# Reviewing a nanobody against a LysR family regulator

The target is a LysR family transcriptional regulator from the Terrabacteria group, possibly a single domain of it.

Target sequence: MELRTLRYFLAVAGEENITKAADILHVTQPTLSRQMIDLEKELGTTLMLRGKSRLTLTDDGIFFRQRAEEIVELADRLDKGFWM

Starting nanobody: QVQLQESGGGLVQAGGSLRLSCAASGGTISRYSMAWFRQAPGKAREFAAGITSNRDGTDYEDSVKGRFTISRDNAKNTMYLQMNSLKPEDTAVYYCAAFEGYSVFFLGYDDAYDYWGKGTQVTVSS

Backbone model:
Amino acid sequence: MELRTLRYFLAVAGEENITKAADILHVTQPTLSRQMIDLEKELGTTLMLRGKSRLTLTDDGIFFRQRAEEIVELADRLDKGFWM
Amino acid sequence: QVQLQESGGGLVQAGGSLRLSCAASGGTISRYSMAWFRQAPGKAREFAAGITSNRDGTDYEDSVKGRFTISRDNAKNTMYLQMNSLKPEDTAVYYCAAFEGYSVFFLGYDDAYDYWGKGTQVTVSS
Repeated sequence: MELRTLRYFLAVAGEENITKAADILHVTQPTLSRQMIDLEKELGTTLMLRGKSRLTLTDDGIFFRQRAEEIVELADRLDKGFWM
Repeated sequence: QVQLQESGGGLVQAGGSLRLSCAASGGTISRYSMAWFRQAPGKAREFAAGITSNRDGTDYEDSVKGRFTISRDNAKNTMYLQMNSLKPEDTAVYYCAAFEGYSVFFLGYDDAYDYWGKGTQVTVSS
């Protein structure tokens, strides 16, 4: 599990749309889709559901999002802390 | 390398039923999520029904909900689509597809699928 994969998931969760997330991340949708499929395989659970008009999260997806946000925030603070 | 072969297509009158089969070879389907996509003449290929590898989730396009039932039999290495109350609008080539994983969300995304069958024709006459 790489930090980049967490950032990708957070973009998907935030945009609630795989296509928009791929555009923002400057990757192709097939690349982003594969990364999300591989993330769920690594975690052994499903994170995302298809809602009527938007992507939604499973209970595990909500839990993982909160942890991913904490990890990414710590990584960002560490990087910024070196230049303060 | 998984190879997929559809069967069970044909001509049926509106209101009738068909059962499609997707037999796999070259590997087991136990780790694969699978789906049926369909392509009507002159139209883009679209998702019809999908089932996750662990059977925890199924998903259906709204136009087929309540009429189509997807299932899998890992022991027979085969996925099925039971199609009831068929309409002329269901006329299409039906493709089975598979990807390794159990993502419910990606069942409907054709670019998630690594393996595809050659398709079977379903024709529903009025």

The site has a helical face, including target Ile18, Met36, Ile37 and Glu40, and a loop from Gly44 to Thr46 leading into strands that carry Met48, Leu49, Arg50 and Leu55. The binder meets it mainly through CDR3, with Asp59 reaching in from CDR2. Numbering is sequential along each chain and follows no antibody scheme.

Every structure and outcome here reflects a computed view of the interface, not a laboratory measurement. Each mutant is compared with the parent sequence, meaning the best design so far.

## 1. F99G, S103N and D114E

The F99G, S103N, D114E mutant is predicted to be a far weaker binder than the parent sequence. In the parent's CDR3, Phe99 rests on target Ile37, Ser103 hydrogen-bonds to target Glu40, and Asp114 forms a salt bridge with target Arg34. Glycine removes the ring, and the other swaps lengthen polar side chains. The mutant cannot be placed reliably, so its new contacts are unknown.

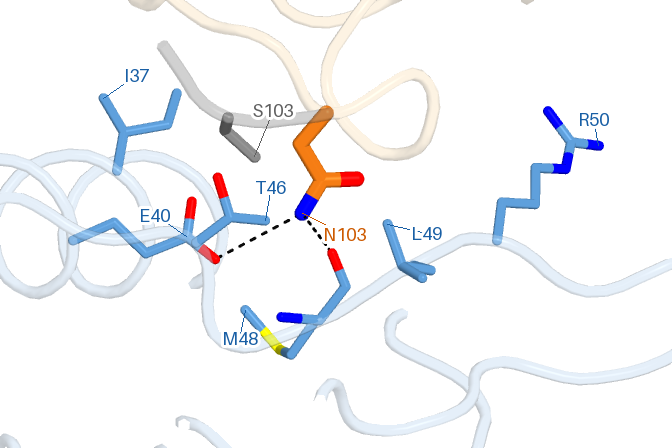
S103N, with the old side chain gray, the new one orange, and target residues including Glu40 and Thr46 blue. Here and below, any dashes link polar atoms that lie close in one sampled model; the text counts only contacts that most of the models share.

## 2. A112N

With A112N, binding is probably compromised. Binder Ala112 makes a backbone hydrogen bond to target Arg34. Asparagine could in principle keep it, but its polar amide may suit this spot poorly. No dependable pose is available to check.

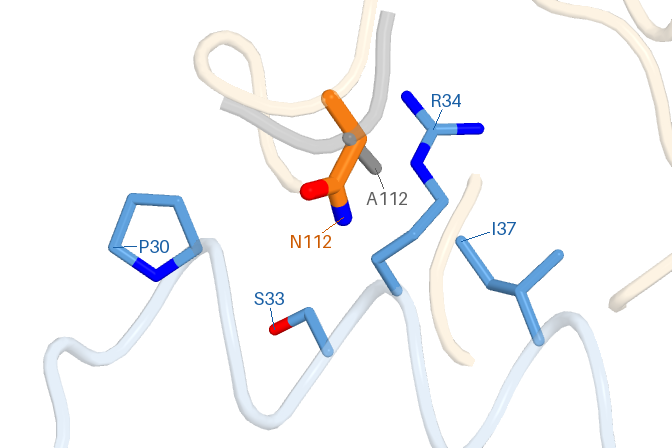
A112N beside target Pro30, Ser33, Arg34 and Ile37.

## 3. D59W, F99L and F106Q

Set against the parent sequence, the D59W, F99L, F106Q mutant is expected to bind much more weakly. It gives up the charge that pairs with target Arg50, the ring on target Ile37, and the ring nestled among target Ile18, Ser33, Met36 and Ile37. Its placement is uncertain, and the three effects cannot be separated.

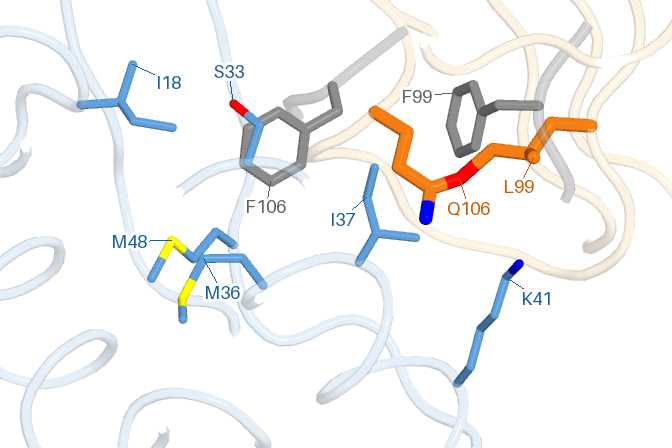
F106Q and F99L near target Ile18, Met36 and Ile37.

## 4. F99G, S103N and A112P

With F99G, S103N and A112P applied, predicted binding is sharply reduced. The binder's contacts with target Ile37 and Glu40 are again at stake, and proline constrains the backbone that bonds to target Arg34. No clear pose emerges. The swaps shared with the first mutant are suspects, but neither is tested alone.

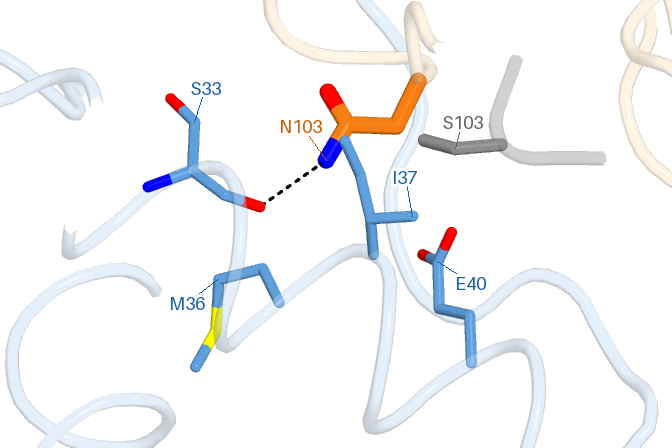
S103N with target Ser33, Met36, Ile37 and Glu40.

## 5. Y102F, S103I and F105Y

I'd call Y102F with S103I and F105Y a heavy loss for predicted binding. Binder Tyr102 hydrogen-bonds to the backbone of target Glu40, Gly44 and Thr45, while binder Phe105 lies against target Ile18, Met48, Leu49, Arg50 and Leu55. The swaps strip hydroxyls from positions 102 and 103 and add one facing a largely hydrophobic patch. With no trustworthy pose, the cause stays open.

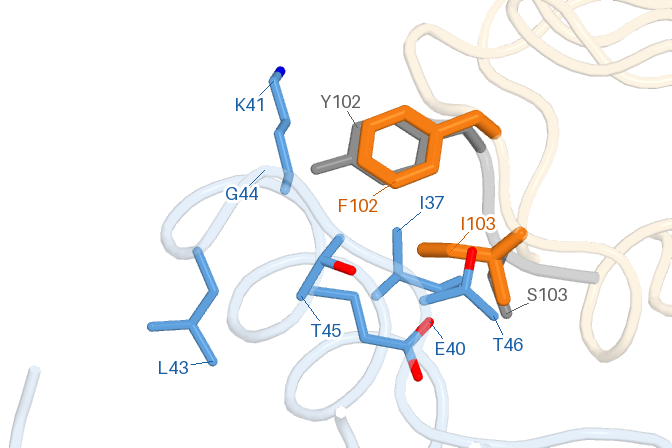
Y102F and S103I near target Glu40, Gly44, Thr45 and Thr46.

## 6. F99M

The F99M mutant is modelled as a weaker binder than the parent sequence. Methionine is hydrophobic, but its flexible chain may cover target Ile37 less well than a flat ring does. Where it would sit is unresolved.

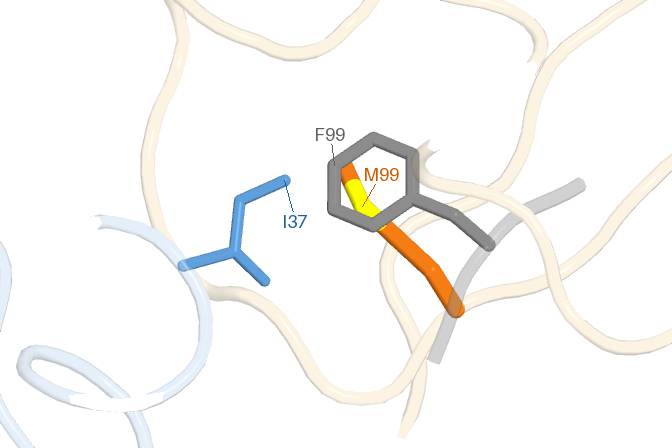
F99M beside target Ile37.

## 7. Y102I

Making Y102I is expected to improve binding greatly. Binder Ile102 still packs against target Glu40, Gly44 and Thr45, but lacks tyrosine's hydrogen bonds to their backbone and its contact with target Lys41. The contacts alone do not explain the gain. Perhaps a compact, branched side chain fits this loop more easily. Y102I is carried forward.

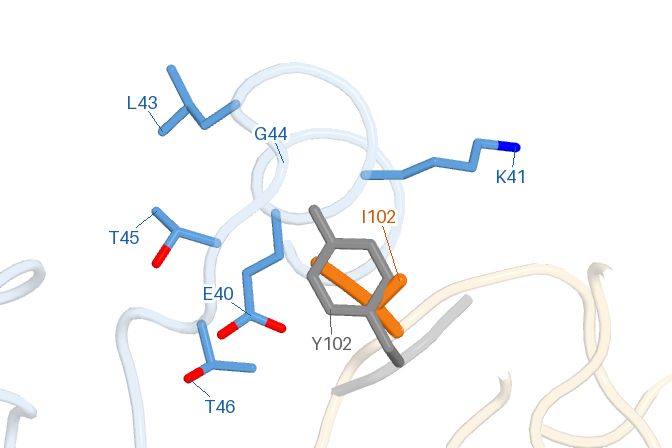
Y102I against target Glu40, Lys41, Gly44 and Thr45.

## 8. F99I

Compared with the new parent sequence, the F99I mutant binds far more weakly in the prediction. Like methionine, isoleucine offers target Ile37 a nonpolar partner yet yields no reliable pose. Shape therefore seems to matter at binder position 99, beyond hydrophobicity.

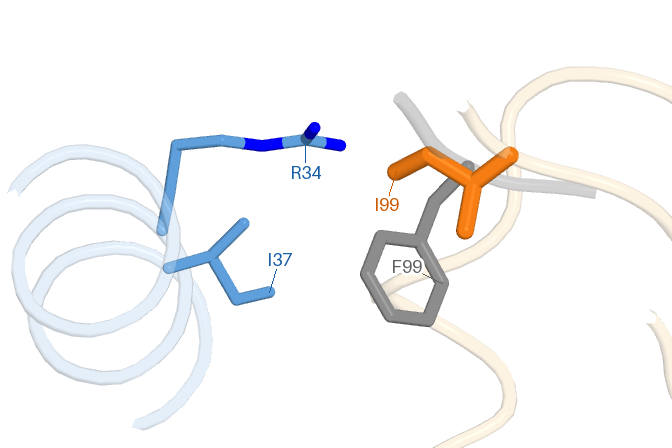
F99I near target Arg34 and Ile37.

## 9. F106I

With F106I applied, computed binding falls steeply. Binder Phe106 spans target Ile18, Ser33, Met36 and Ile37. The shorter isoleucine probably cannot reach across them all, though the mutant's geometry is too uncertain to show this.

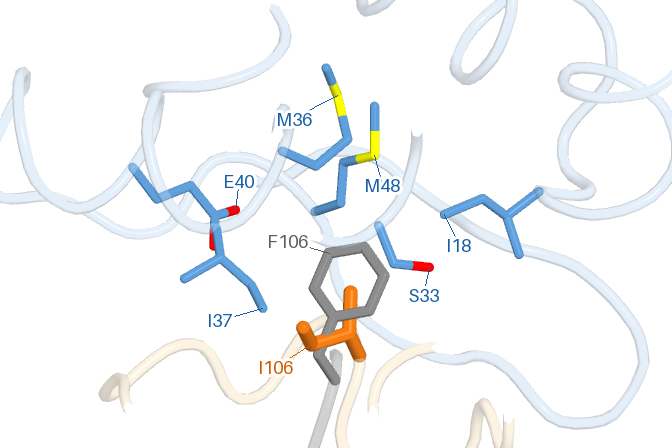
F106I among target Ile18, Ser33, Met36 and Ile37.

## 10. F99Y, I102S and F105L

I'd rate F99Y, I102S and F105L together a large setback for predicted binding. They add a hydroxyl near target Ile37, put a small polar group by the target loop, and remove the ring from the target strands. Any could contribute, and no firm pose distinguishes them.

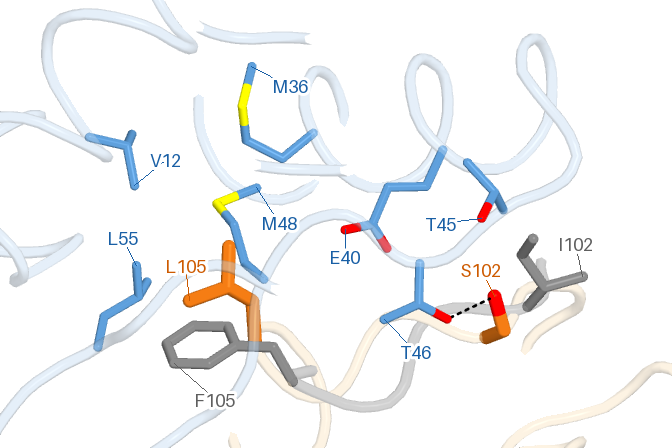
F105L and I102S with target Glu40, Thr45, Met48 and Leu55.

## 11. G108Y, D111N and A112V

The G108Y, D111N, A112V mutant is predicted to be a stronger binder than the parent sequence. Binder Tyr108 leans on target Arg50, which glycine only grazed. Binder Asn111 hydrogen-bonds to target Gln29, where aspartate lay against target Pro30. Binder Val112 packs against target Ile37, whereas alanine in this parent only brushes target Arg34 and Ile37. The added packing and hydrogen bond may both help, and all three swaps are carried forward.

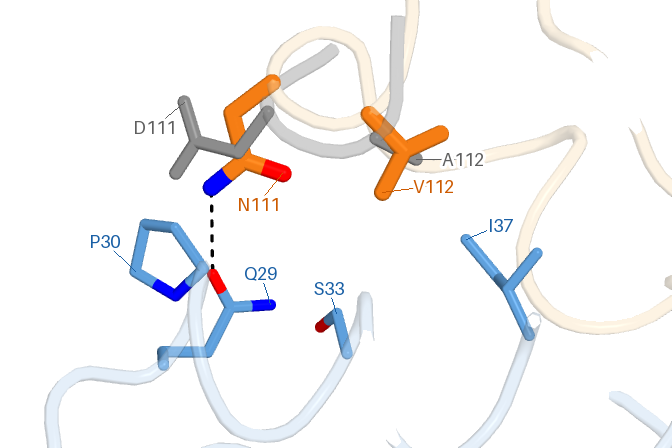
D111N and A112V beside target Gln29, Pro30, Ser33 and Ile37.

## 12. V112A

The reversion V112A is expected to compromise binding. Alanine recovers the backbone hydrogen bond to target Arg34 but loses valine's packing against target Ile37. This isolates binder Val112 as a contributor and suggests that the hydrophobic contact is worth more than the bond.

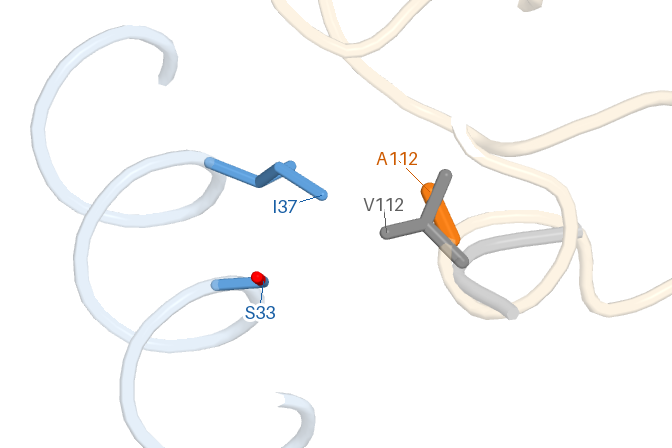
V112A next to target Ser33 and Ile37.

## 13. I102L, F105R and F106V

Next to the parent sequence, the I102L, F105R, F106V mutant is computed to bind far more weakly. Leucine changes the branching at the target loop, arginine brings charge toward target Met48 and the like-charged Arg50, and valine offers the helical face less surface. These are inferences, since the mutant has no settled pose.

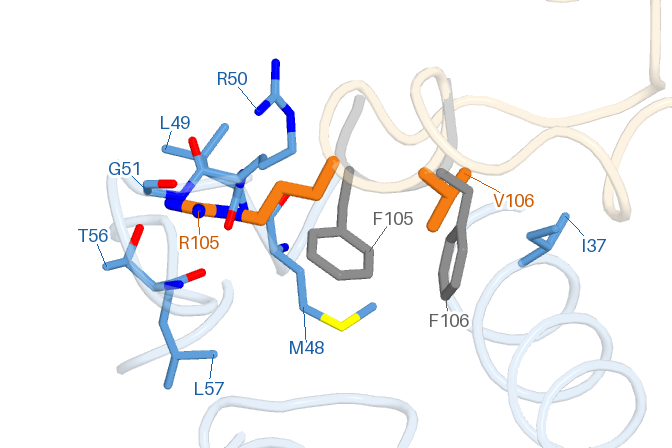
F105R and F106V, laid onto the parent's pose, near target Ile37, Met48, Leu49 and Arg50.

## 14. S103D, V104D and F106E

With S103D, V104D and F106E applied, modelled binding is greatly reduced. Acidic groups replace the binder's hydrogen-bond partner for target Glu40, its valine against target Leu49, and its ring on the helical face. Repulsion from target Glu40 and the cost of burying charge are plausible causes, though the new contacts are unknown.

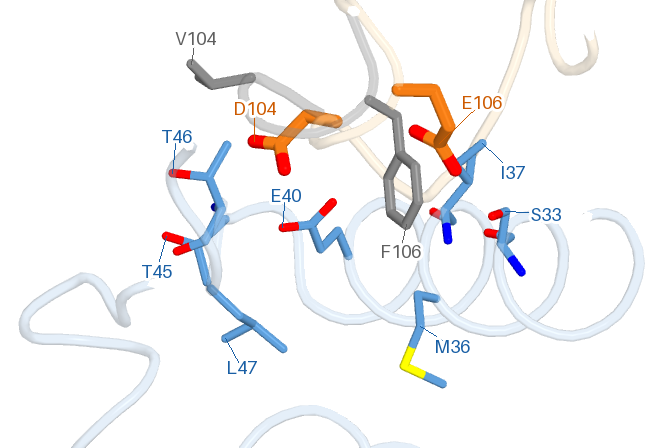
F106E and V104D, laid onto the parent's pose, near target Met36, Ile37, Glu40 and Thr46.

## 15. N111S

I'd call N111S a loser for predicted binding. Binder Asn111 hydrogen-bonds to target Gln29, while serine only skims target Gln29 and Arg34. Serine is polar too, but apparently too short to keep the bond.

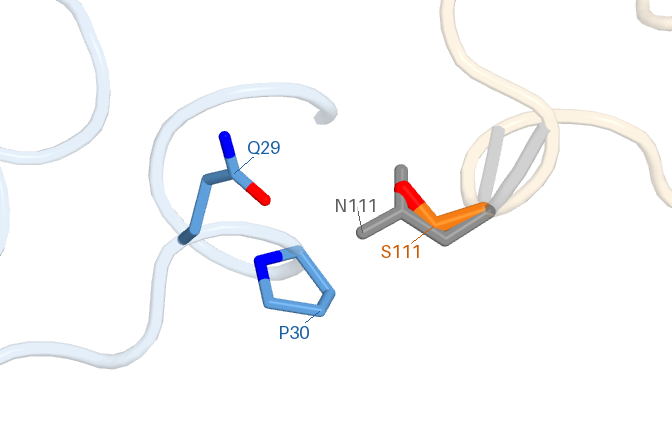
N111S beside target Gln29 and Pro30.

## 16. F99K, F106Y and Y109H

The F99K, F106Y, Y109H mutant is expected to be a much weaker binder than the parent sequence. Lysine puts charge by target Ile37, tyrosine adds a hydroxyl at the helical face, and histidine shrinks the ring resting on target Ile18. Added polarity may suit these hydrophobic partners poorly, but no reliable pose confirms it.

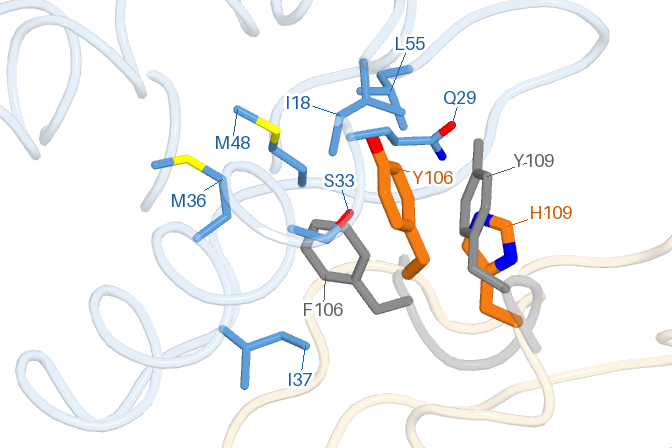
F106Y and Y109H with target Ile18, Gln29, Met36 and Ile37.

## 17. D59I

Making D59I is predicted to impair binding. Binder Asp59 forms a salt bridge with target Arg50, whereas isoleucine keeps no consistent contact with the target. Losing the charge pair is the likely cost.

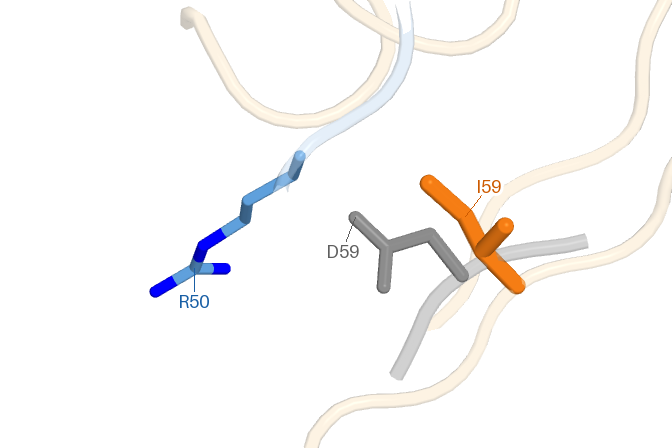
D59I near target Arg50.

## 18. I102N, F105A and Y108D

Against the parent sequence, the I102N, F105A, Y108D mutant is modelled to bind more weakly. Binder Asn102 only grazes target Glu40 and Thr46, where isoleucine packed along the loop. Binder Ala105 keeps target Met48 and Leu49 but loses target Ile18, Arg50 and Leu55.

Binder Asp108 stays against target Arg50 and adds a salt bridge, while binder Tyr109 and Asn111 gain packing with target Gln29 and Pro30, respectively. These gains apparently fail to repay the lost hydrophobic contact.

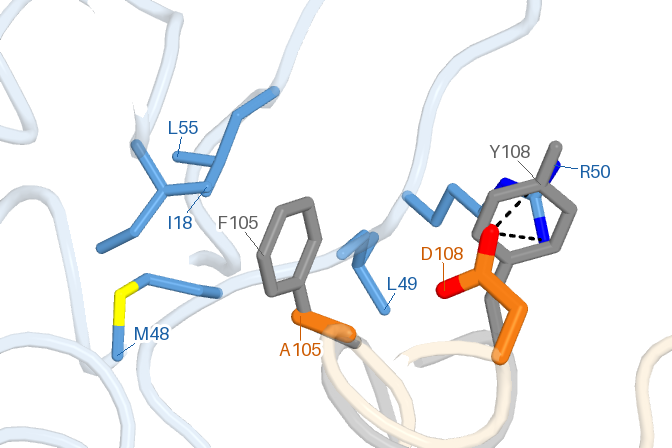
F105A and Y108D with target Ile18, Met48, Leu49, Arg50 and Leu55.

## The resulting design

The best design is mutant 11, carrying Y102I, G108Y, D111N and A112V. It is predicted to bind far better than the starting nanobody, with moderate confidence in the modelled interface.

Final sequence: QVQLQESGGGLVQAGGSLRLSCAASGGTISRYSMAWFRQAPGKAREFAAGITSNRDGTDYEDSVKGRFTISRDNAKNTMYLQMNSLKPEDTAVYYCAAFEGISVFFLYYDNVYDYWGKGTQVTVSS

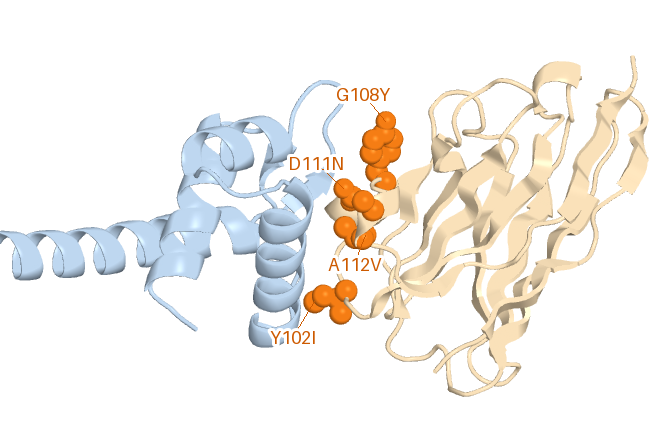
The final complex, with the target pale blue, the binder pale orange, and side chains that differ from the start as orange spheres.

## What this target wants

The predictions favor phenylalanine at three binder positions: 99 on target Ile37, 106 across the helical face, and 105 against the strands. Single swaps support 99 and 106, while 105 changes only alongside other positions. They also favor branched hydrophobic side chains, with binder Ile102 at the target loop and Val112 on target Ile37.

Around this core, the favored polar pairs are binder Asp59 with target Arg50 and binder Asn111 with target Gln29. Binder Ser103, Val104, Tyr108 and Tyr109 also touch the target, though none is tested alone.

The predictions argue against aliphatic replacements for binder Phe99 and Phe106 and, less directly, against charged or polar groups in the hydrophobic core. Avoid keeping a hydrogen bond for its own sake: at binder positions 102 and 112, the favored residue does without one.